Biochemist: What are we starting with, and how does it sit?

The target is a Bacillota protein of the ribosomal L7Ae/L30e/S12e/Gadd45 family: MKDKVLNYLGLAARGRLLVSGYNTCVFMIDKRKVRLLVIAEDLSENSIKKITGIAERKNVPYRIYGSMRELSHMTGKTDSGIFGVTDENLAKVISEKIDHRES

The starting binder is a nanobody: QVQLQESGGGLVQAGGSLRLSCAASGTILSDYNMGWYRQAPGKQREWVAGILTDSVAAYADFVKGRFTISRDNAKNTVFLQMNSLKPEDTAVYYCNRLNPANGEPIGPWGKGTQVTVSS

A model of the two together, with the target as the first chain:
């Protein structure tokens, strides 16, 4: 059900409830504004380890979901595979929907 | 031909309430994520609130706790309940359907409904 997760991310992007890029996400994590990181599946292993390490140290939930192409298309953000959802409600429903896709 | 008609605007004192409606013809709104937008003179149109087909809603920070988006699928209508209005909420308000593939407004835009909040 890729449409639901991408739809939620699109809604977040429209509302400026989504930040993108490694440096911006790290900055917003330090500000305690990120409720969920969404990380593209096709990032390099090294890039994934860097951002998930930060997320784990700061107790920020994360999910690895989607390709950079899909996420960039839906959100209108280019050159990024790392997204921070800043809205608590959207973060919750995105997490739940991603977890249910594994079923 | 898809047509969206916004209504319910008006002049209200600060602290007051208004309920906006977005009625559609030529499309079934329950099939779409929906958004409310606003545009003040000299400013860009900005997103205010959105509601997904499963009724999950999100709000811009500047309206959280004051505005509520809802839908009545039987009447093919989306609403924006606006409470605790402030002068900075003065704008023309528009609704739109959102593209499921990228979240962008699909169009066409309606004429909008003017909300004017006086101090």

Structural biologist: It has no reliable placement on the target. All structures and outcomes here come from computed predictions, with no affinity measured. Numbering is sequential along each chain, not by an antibody scheme.

Biochemist: The opening round tries E104R in CDR3. What happens?

Structural biologist: Glu104 has no assignable contacts, and the edit comes out behind in the prediction. Placement stays uncertain, so the starting design remains the incumbent, our best so far.

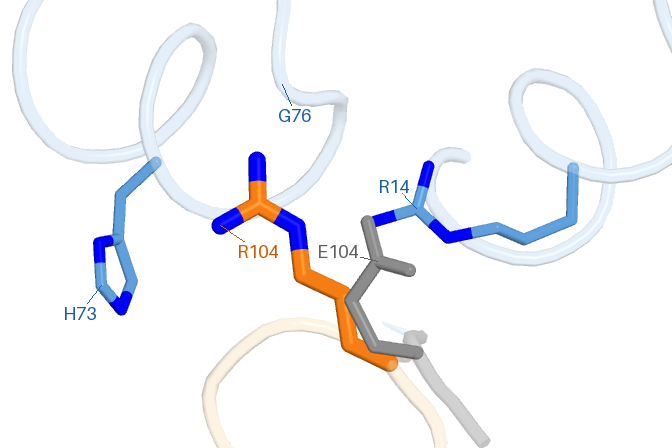
E104R near target Arg14, His73 and Gly76, with the old side chain gray, the new orange and target residues blue. Throughout, dashed lines are the polar contacts of just the one model drawn; the description keeps to bonds found in a majority of the models.

Biochemist: And L52F, in CDR2?

Structural biologist: Leu52's partners are unknown at this stage. Phenylalanine is expected to reduce affinity, with no dependable pose to explain why.

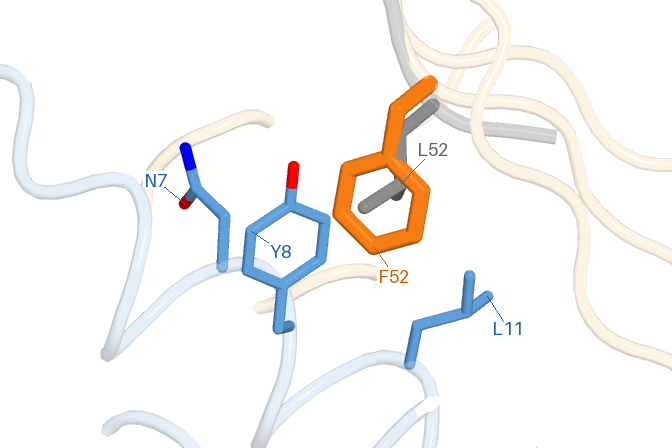
L52F with target Asn7, Tyr8 and Leu11.

Biochemist: What about G50Q, also in CDR2?

Structural biologist: Gly50 likewise has no established contacts. Glutamine falls behind in the prediction, and the binder remains unplaced.

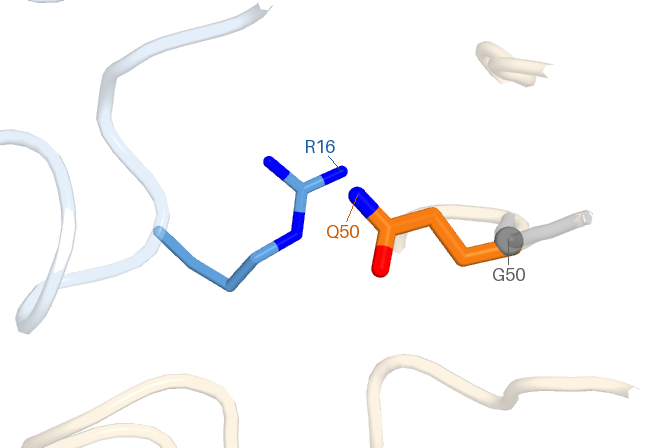
G50Q near target Arg16, with the old binder laid onto the new pose.

Biochemist: How does I28T+G103Q fare?

Structural biologist: These CDR1 and CDR3 positions start without known partners. The pair comes out far ahead in the prediction and becomes the incumbent. In a now defined pose, Gln103 hydrogen-bonds to target Asn7 and rests against Gly10 and Arg14, while Thr28 makes no consistent contact. Glutamine's reach may help seat CDR3, but neither edit is tested alone.

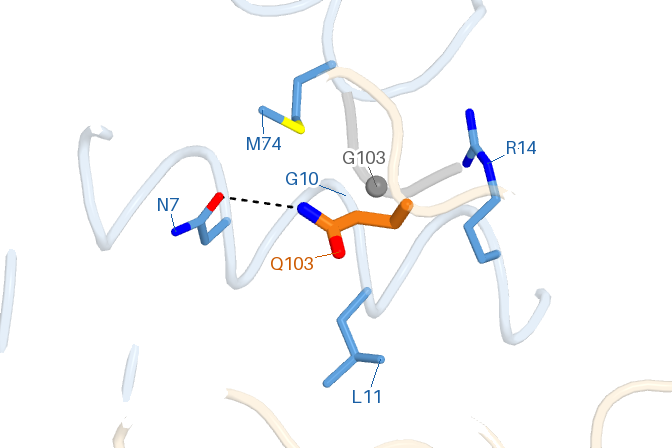
G103Q with target Asn7, Gly10, Leu11, Arg14 and Met74.

Biochemist: From there, L52N+E104S?

Structural biologist: Leu52 nestles against target Asn7, Tyr8 and Leu11, and Glu104 forms a salt bridge with target Arg14. The pair is expected to reduce affinity greatly. The pose becomes uncertain, plausibly because hydrophobic packing and a charge pair disappear together.

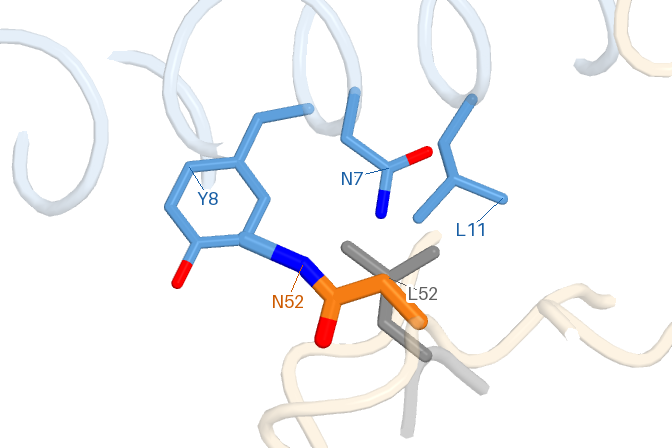
L52N with target Asn7, Tyr8 and Leu11.

Biochemist: What does G50V+Q103I do?

Structural biologist: Gly50 grazes target Leu11, and Gln103 has its hydrogen bond to target Asn7. This variant comes out behind in the prediction, without a reliable pose. Valine may crowd the interface, and isoleucine's side chain cannot hydrogen-bond; either could matter.

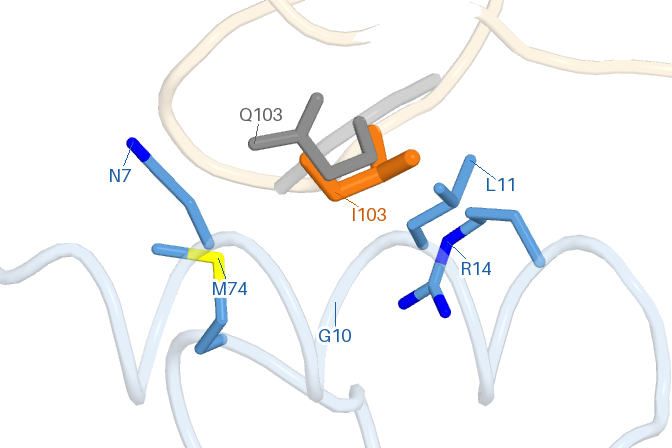
Q103I laid onto the earlier pose, with target Asn7, Gly10, Leu11, Arg14 and Met74.

Biochemist: And S55G+L98D?

Structural biologist: Neither Ser55 in CDR2 nor Leu98 in CDR3 consistently touches the target. The pair is expected to enhance affinity and is kept. The new residues make no lasting contact either. A backbone hydrogen bond to target Arg14 passes from binder Asn102 to Gln103, which loses its bond to target Asn7, and binder Trp47 leaves target Leu11. These shifts don't clearly explain the gain.

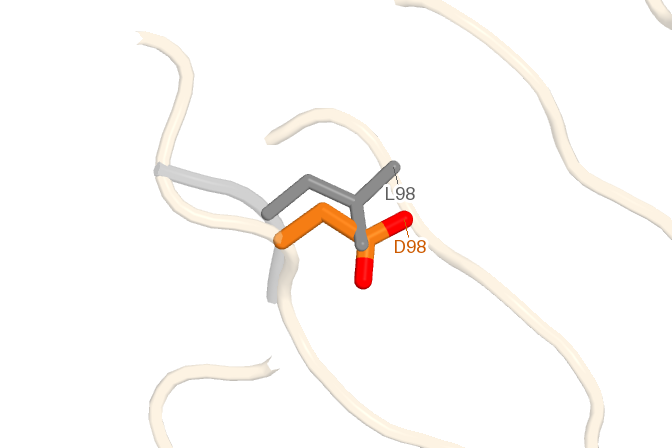
L98D, with no target residue close enough to draw.

Biochemist: Where does G50M+D54M land?

Structural biologist: Gly50 lightly touches target Leu11, while Asp54, also in CDR2, forms a salt bridge with target Lys4 and a hydrogen bond with target Tyr8. The pair comes out far behind in the prediction, and the binder's placement becomes unclear. Methionine cannot replace the aspartate's polar bonds, and extra bulk at 50 may add to the loss.

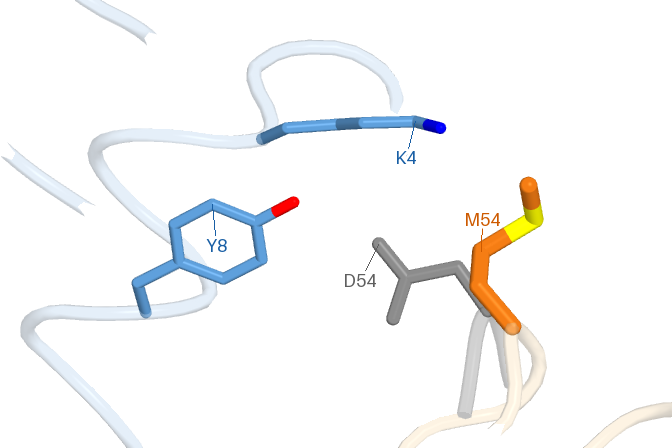
D54M laid onto the earlier pose, with target Lys4 and Tyr8.

Biochemist: What about I106L, in CDR3?

Structural biologist: Ile106 has no regular target partner. Leucine comes out ahead in the prediction and carries forward. It has no partner either, but binder Asp98 gains a salt bridge to target Arg14, while Gln103 leaves target Gly10. The benefit may be indirect, through loop positioning.

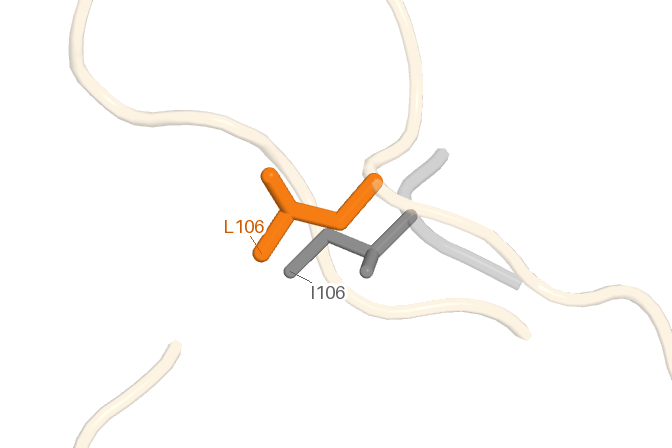
I106L, with no target residue within drawing range.

Biochemist: How about Y59A, in CDR2?

Structural biologist: Tyr59 only brushes target Leu17. Alanine is expected to enhance affinity and joins the incumbent. That light contact persists, binder Trp47 regains target Leu11, and binder Asp61 lies against target Arg16 while making a backbone-to-backbone hydrogen bond with Gly15. Removing the ring perhaps lets the framework settle closer.

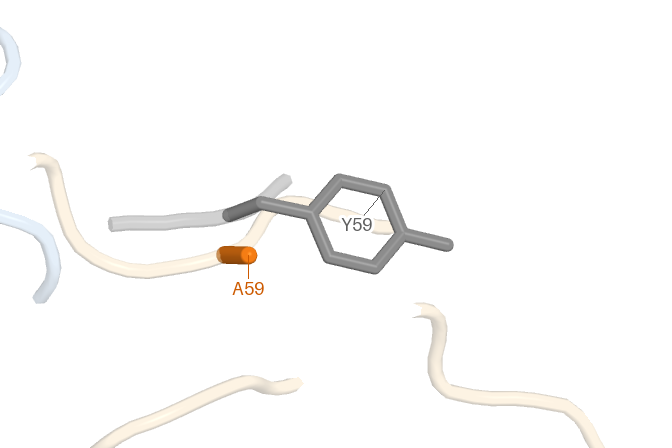
Y59A, with no target residue near enough to be shown.

Biochemist: What happens with A57Y+Q103D?

Structural biologist: Ala57 skims target Leu11 and Leu90, and Gln103 now only grazes target Arg14. The pair comes out behind in the prediction. Both replacements keep those marginal contacts, so neither ring nor charge finds a firm partner, though the loss itself is unexplained.

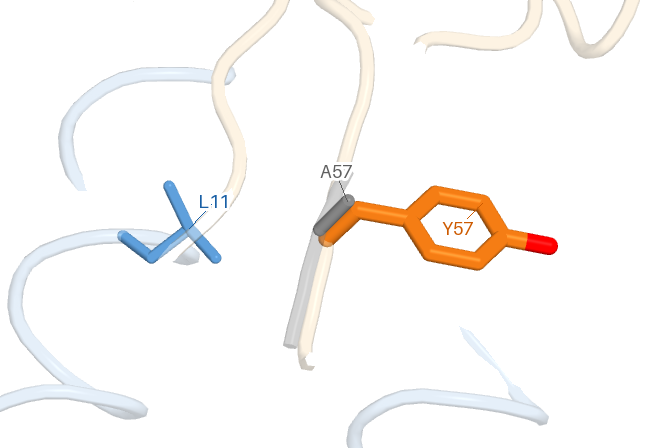
A57Y with target Leu11.

Biochemist: And D98E+Q103G?

Structural biologist: Asp98 pairs with target Arg14, which Gln103 lightly touches. Predicted affinity is essentially unchanged, so the incumbent stays. Glu98 preserves the salt bridge and Gly103's backbone hydrogen-bonds to the same arginine, suggesting that either acid serves and the glutamine side chain is dispensable here.

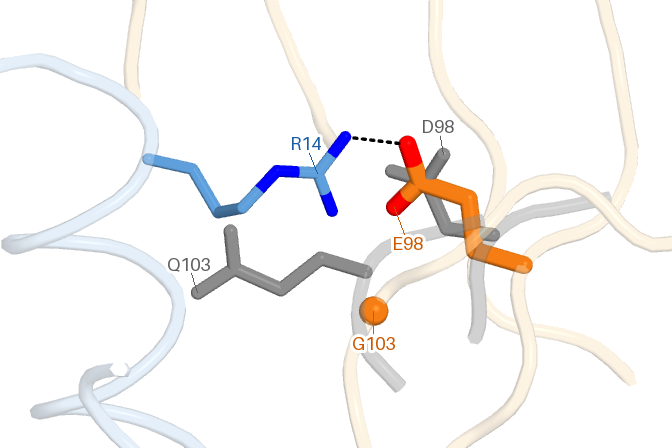
D98E+Q103G near target Arg14, with the old binder laid onto the new pose.

Biochemist: What of L52H+Q103T?

Structural biologist: Leu52 covers target Asn7, Tyr8 and Leu11; Gln103 brushes target Arg14. This round lands far behind in the prediction. His52 meets target Lys4, Asn7 and Tyr8, hydrogen-bonding to Asn7 but giving up Leu11, and Thr103 has no stable contact. A polar bond may be poor compensation for hydrophobic packing.

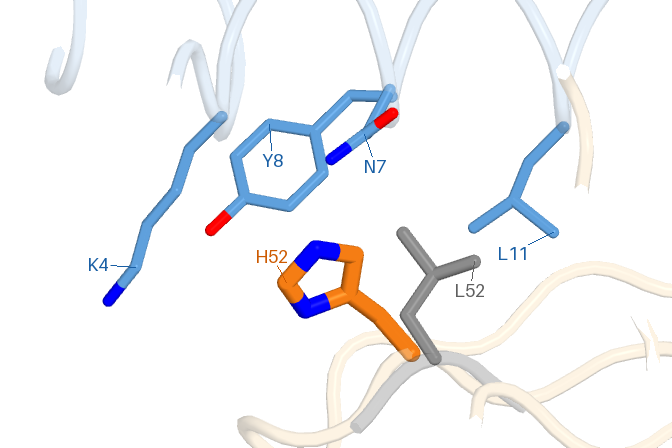
L52H with target Lys4, Asn7, Tyr8 and Leu11.

Biochemist: How does G50A+L52N do?

Structural biologist: Gly50 skims target Leu11, part of the patch under Leu52. A large reduction in affinity is expected, and no reliable pose remains. Asparagine probably suits that patch poorly, although alanine may contribute.

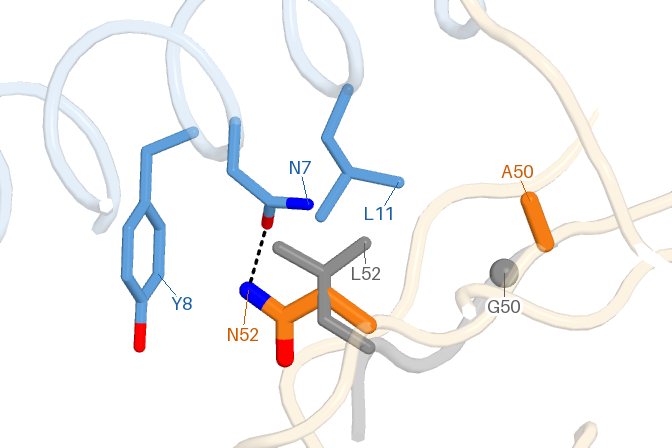
G50A+L52N with target Asn7, Tyr8 and Leu11.

Biochemist: And Q103F alone?

Structural biologist: Gln103 has just its glancing contact with target Arg14. Phenylalanine comes out level in the prediction and is not kept. It lies against target Asn7, Gly10, Leu11 and Met74, with a backbone hydrogen bond to Arg14, but binder Asp98 loses its salt bridge. The changes may cancel.

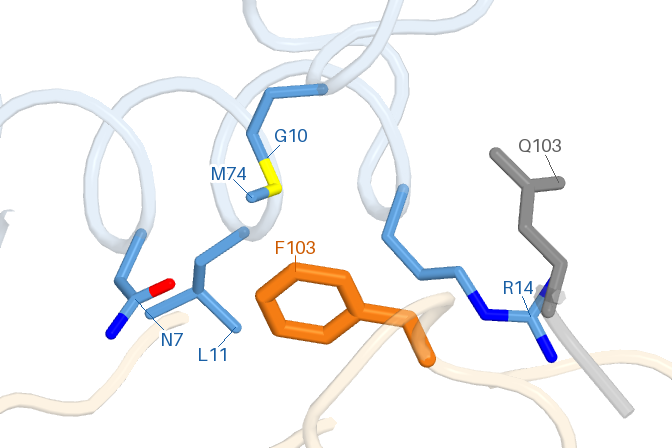
Q103F with target Asn7, Gly10, Leu11, Arg14 and Met74, the old binder laid onto the new pose.

Biochemist: What does A58P do in CDR2?

Structural biologist: Ala58 sits against target Leu11 and Leu90. Proline comes out far behind in the prediction, keeping only Leu90. The pose shifts: binder Glu46 gains a salt bridge to target Arg16, but Leu52 loses target Asn7 and Val56 loses target Tyr8. Proline's constrained backbone may distort CDR2.

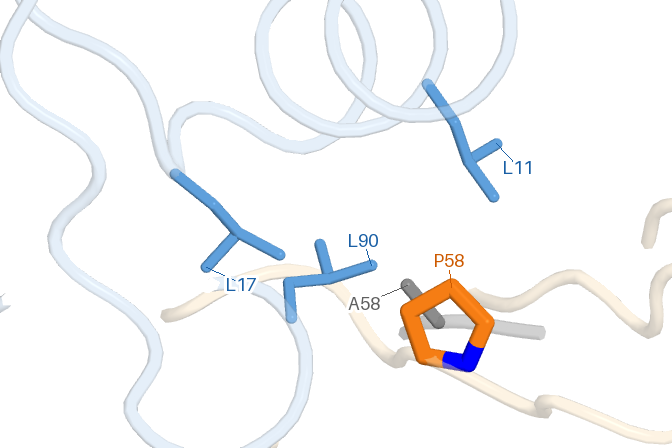
A58P with target Leu11, Leu17 and Leu90.

Biochemist: And nearby, V56T?

Structural biologist: Val56 contacts target Tyr8 and Val93. Threonine is expected to reduce affinity sharply. It keeps only Tyr8, and binder Asp54 loses its salt bridge. Binder Ala101 now meets target Leu6 and Asn7, and Gln103 hydrogen-bonds to target Met74's backbone, without making up the loss. Since threonine is about valine's size, polarity is the likely problem.

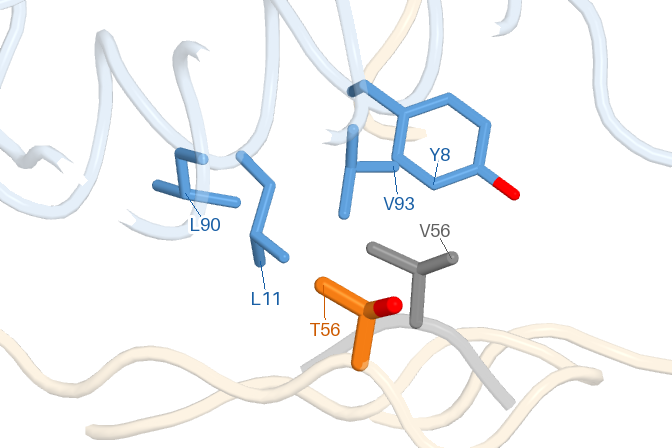
V56T with target Tyr8, Leu11, Leu90 and Val93.

Biochemist: What about D54K+A58W?

Structural biologist: Asp54 engages target Lys4 and Tyr8, and Ala58 fits against target Leu11 and Leu90. The prediction puts this pair far behind, with no settled pose. Lysine could repel target Lys4, and tryptophan is probably too bulky.

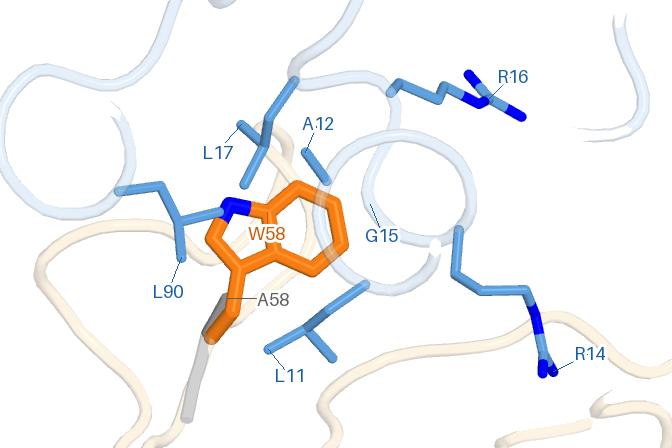
A58W laid onto the earlier pose, amid target residues including Leu11, Leu17 and Leu90.

Biochemist: How does L52Y+D98S fare?

Structural biologist: Leu52 rests on target Asn7, Tyr8 and Leu11, and Asp98 bridges to target Arg14. The edits are expected to reduce affinity greatly. Tyr52 keeps those partners and hydrogen-bonds to Asn7's backbone, while Ser98 loses contact. Binder Glu104 takes over the salt bridge, and Gln103 reaches target Leu11. Tyrosine's bulk or the missing aspartate could be responsible; the contacts don't settle it.

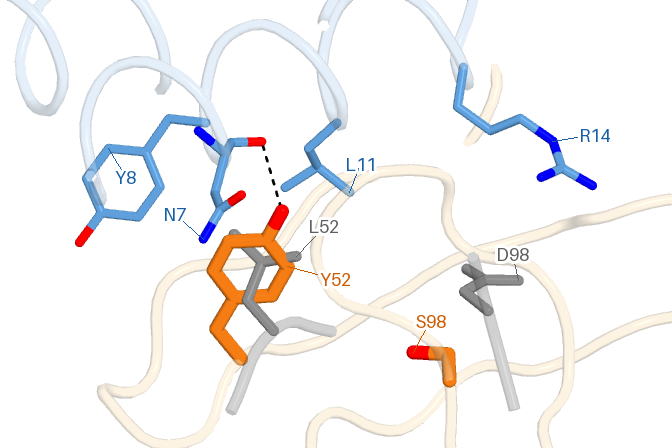
L52Y+D98S with target Asn7, Tyr8, Leu11 and Arg14.

Biochemist: Which design is best overall?

Structural biologist: The one carrying I28T+S55G+Y59A+L98D+G103Q+I106L, far ahead of the start in the prediction and with a confidently modelled interface: QVQLQESGGGLVQAGGSLRLSCAASGTTLSDYNMGWYRQAPGKQREWVAGILTDGVAAAADFVKGRFTISRDNAKNTVFLQMNSLKPEDTAVYYCNRDNPANQEPLGPWGKGTQVTVSS

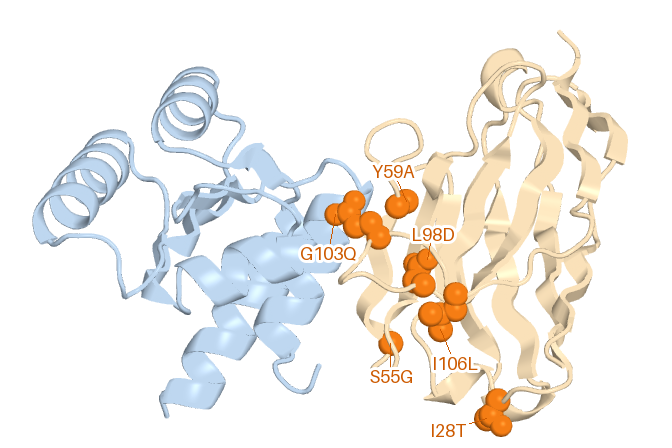
The final complex, with the target pale blue, the binder pale orange and side chains that differ from the start as orange spheres.

Biochemist: So what does this target want from a binder?

Structural biologist: The predictions favor compact hydrophobic CDR2 side chains against its helices: Leu52 on target Asn7, Tyr8 and Leu11, Val56 on target Tyr8 and Val93, and Ala58 on target Leu11 and Leu90. Complementary charges surround them: Asp54 for target Lys4, an acid at 98 for target Arg14, and Lys64 for target Asp87.

The framework contributes too. Tyr37 hydrogen-bonds to target Arg14, Trp47 covers target Leu11, Arg14 and Gly15, and Asp61 meets target Gly15 and Arg16, apparently helped by a small residue at 59. Binder position 103 tolerates some variety.

The predictions disfavor polar or aromatic replacements at 52, polarity at 56, proline at 58 and enlarging Gly50. Paired edits also argue, less directly, against bulk at 58 or losing the acid at 54.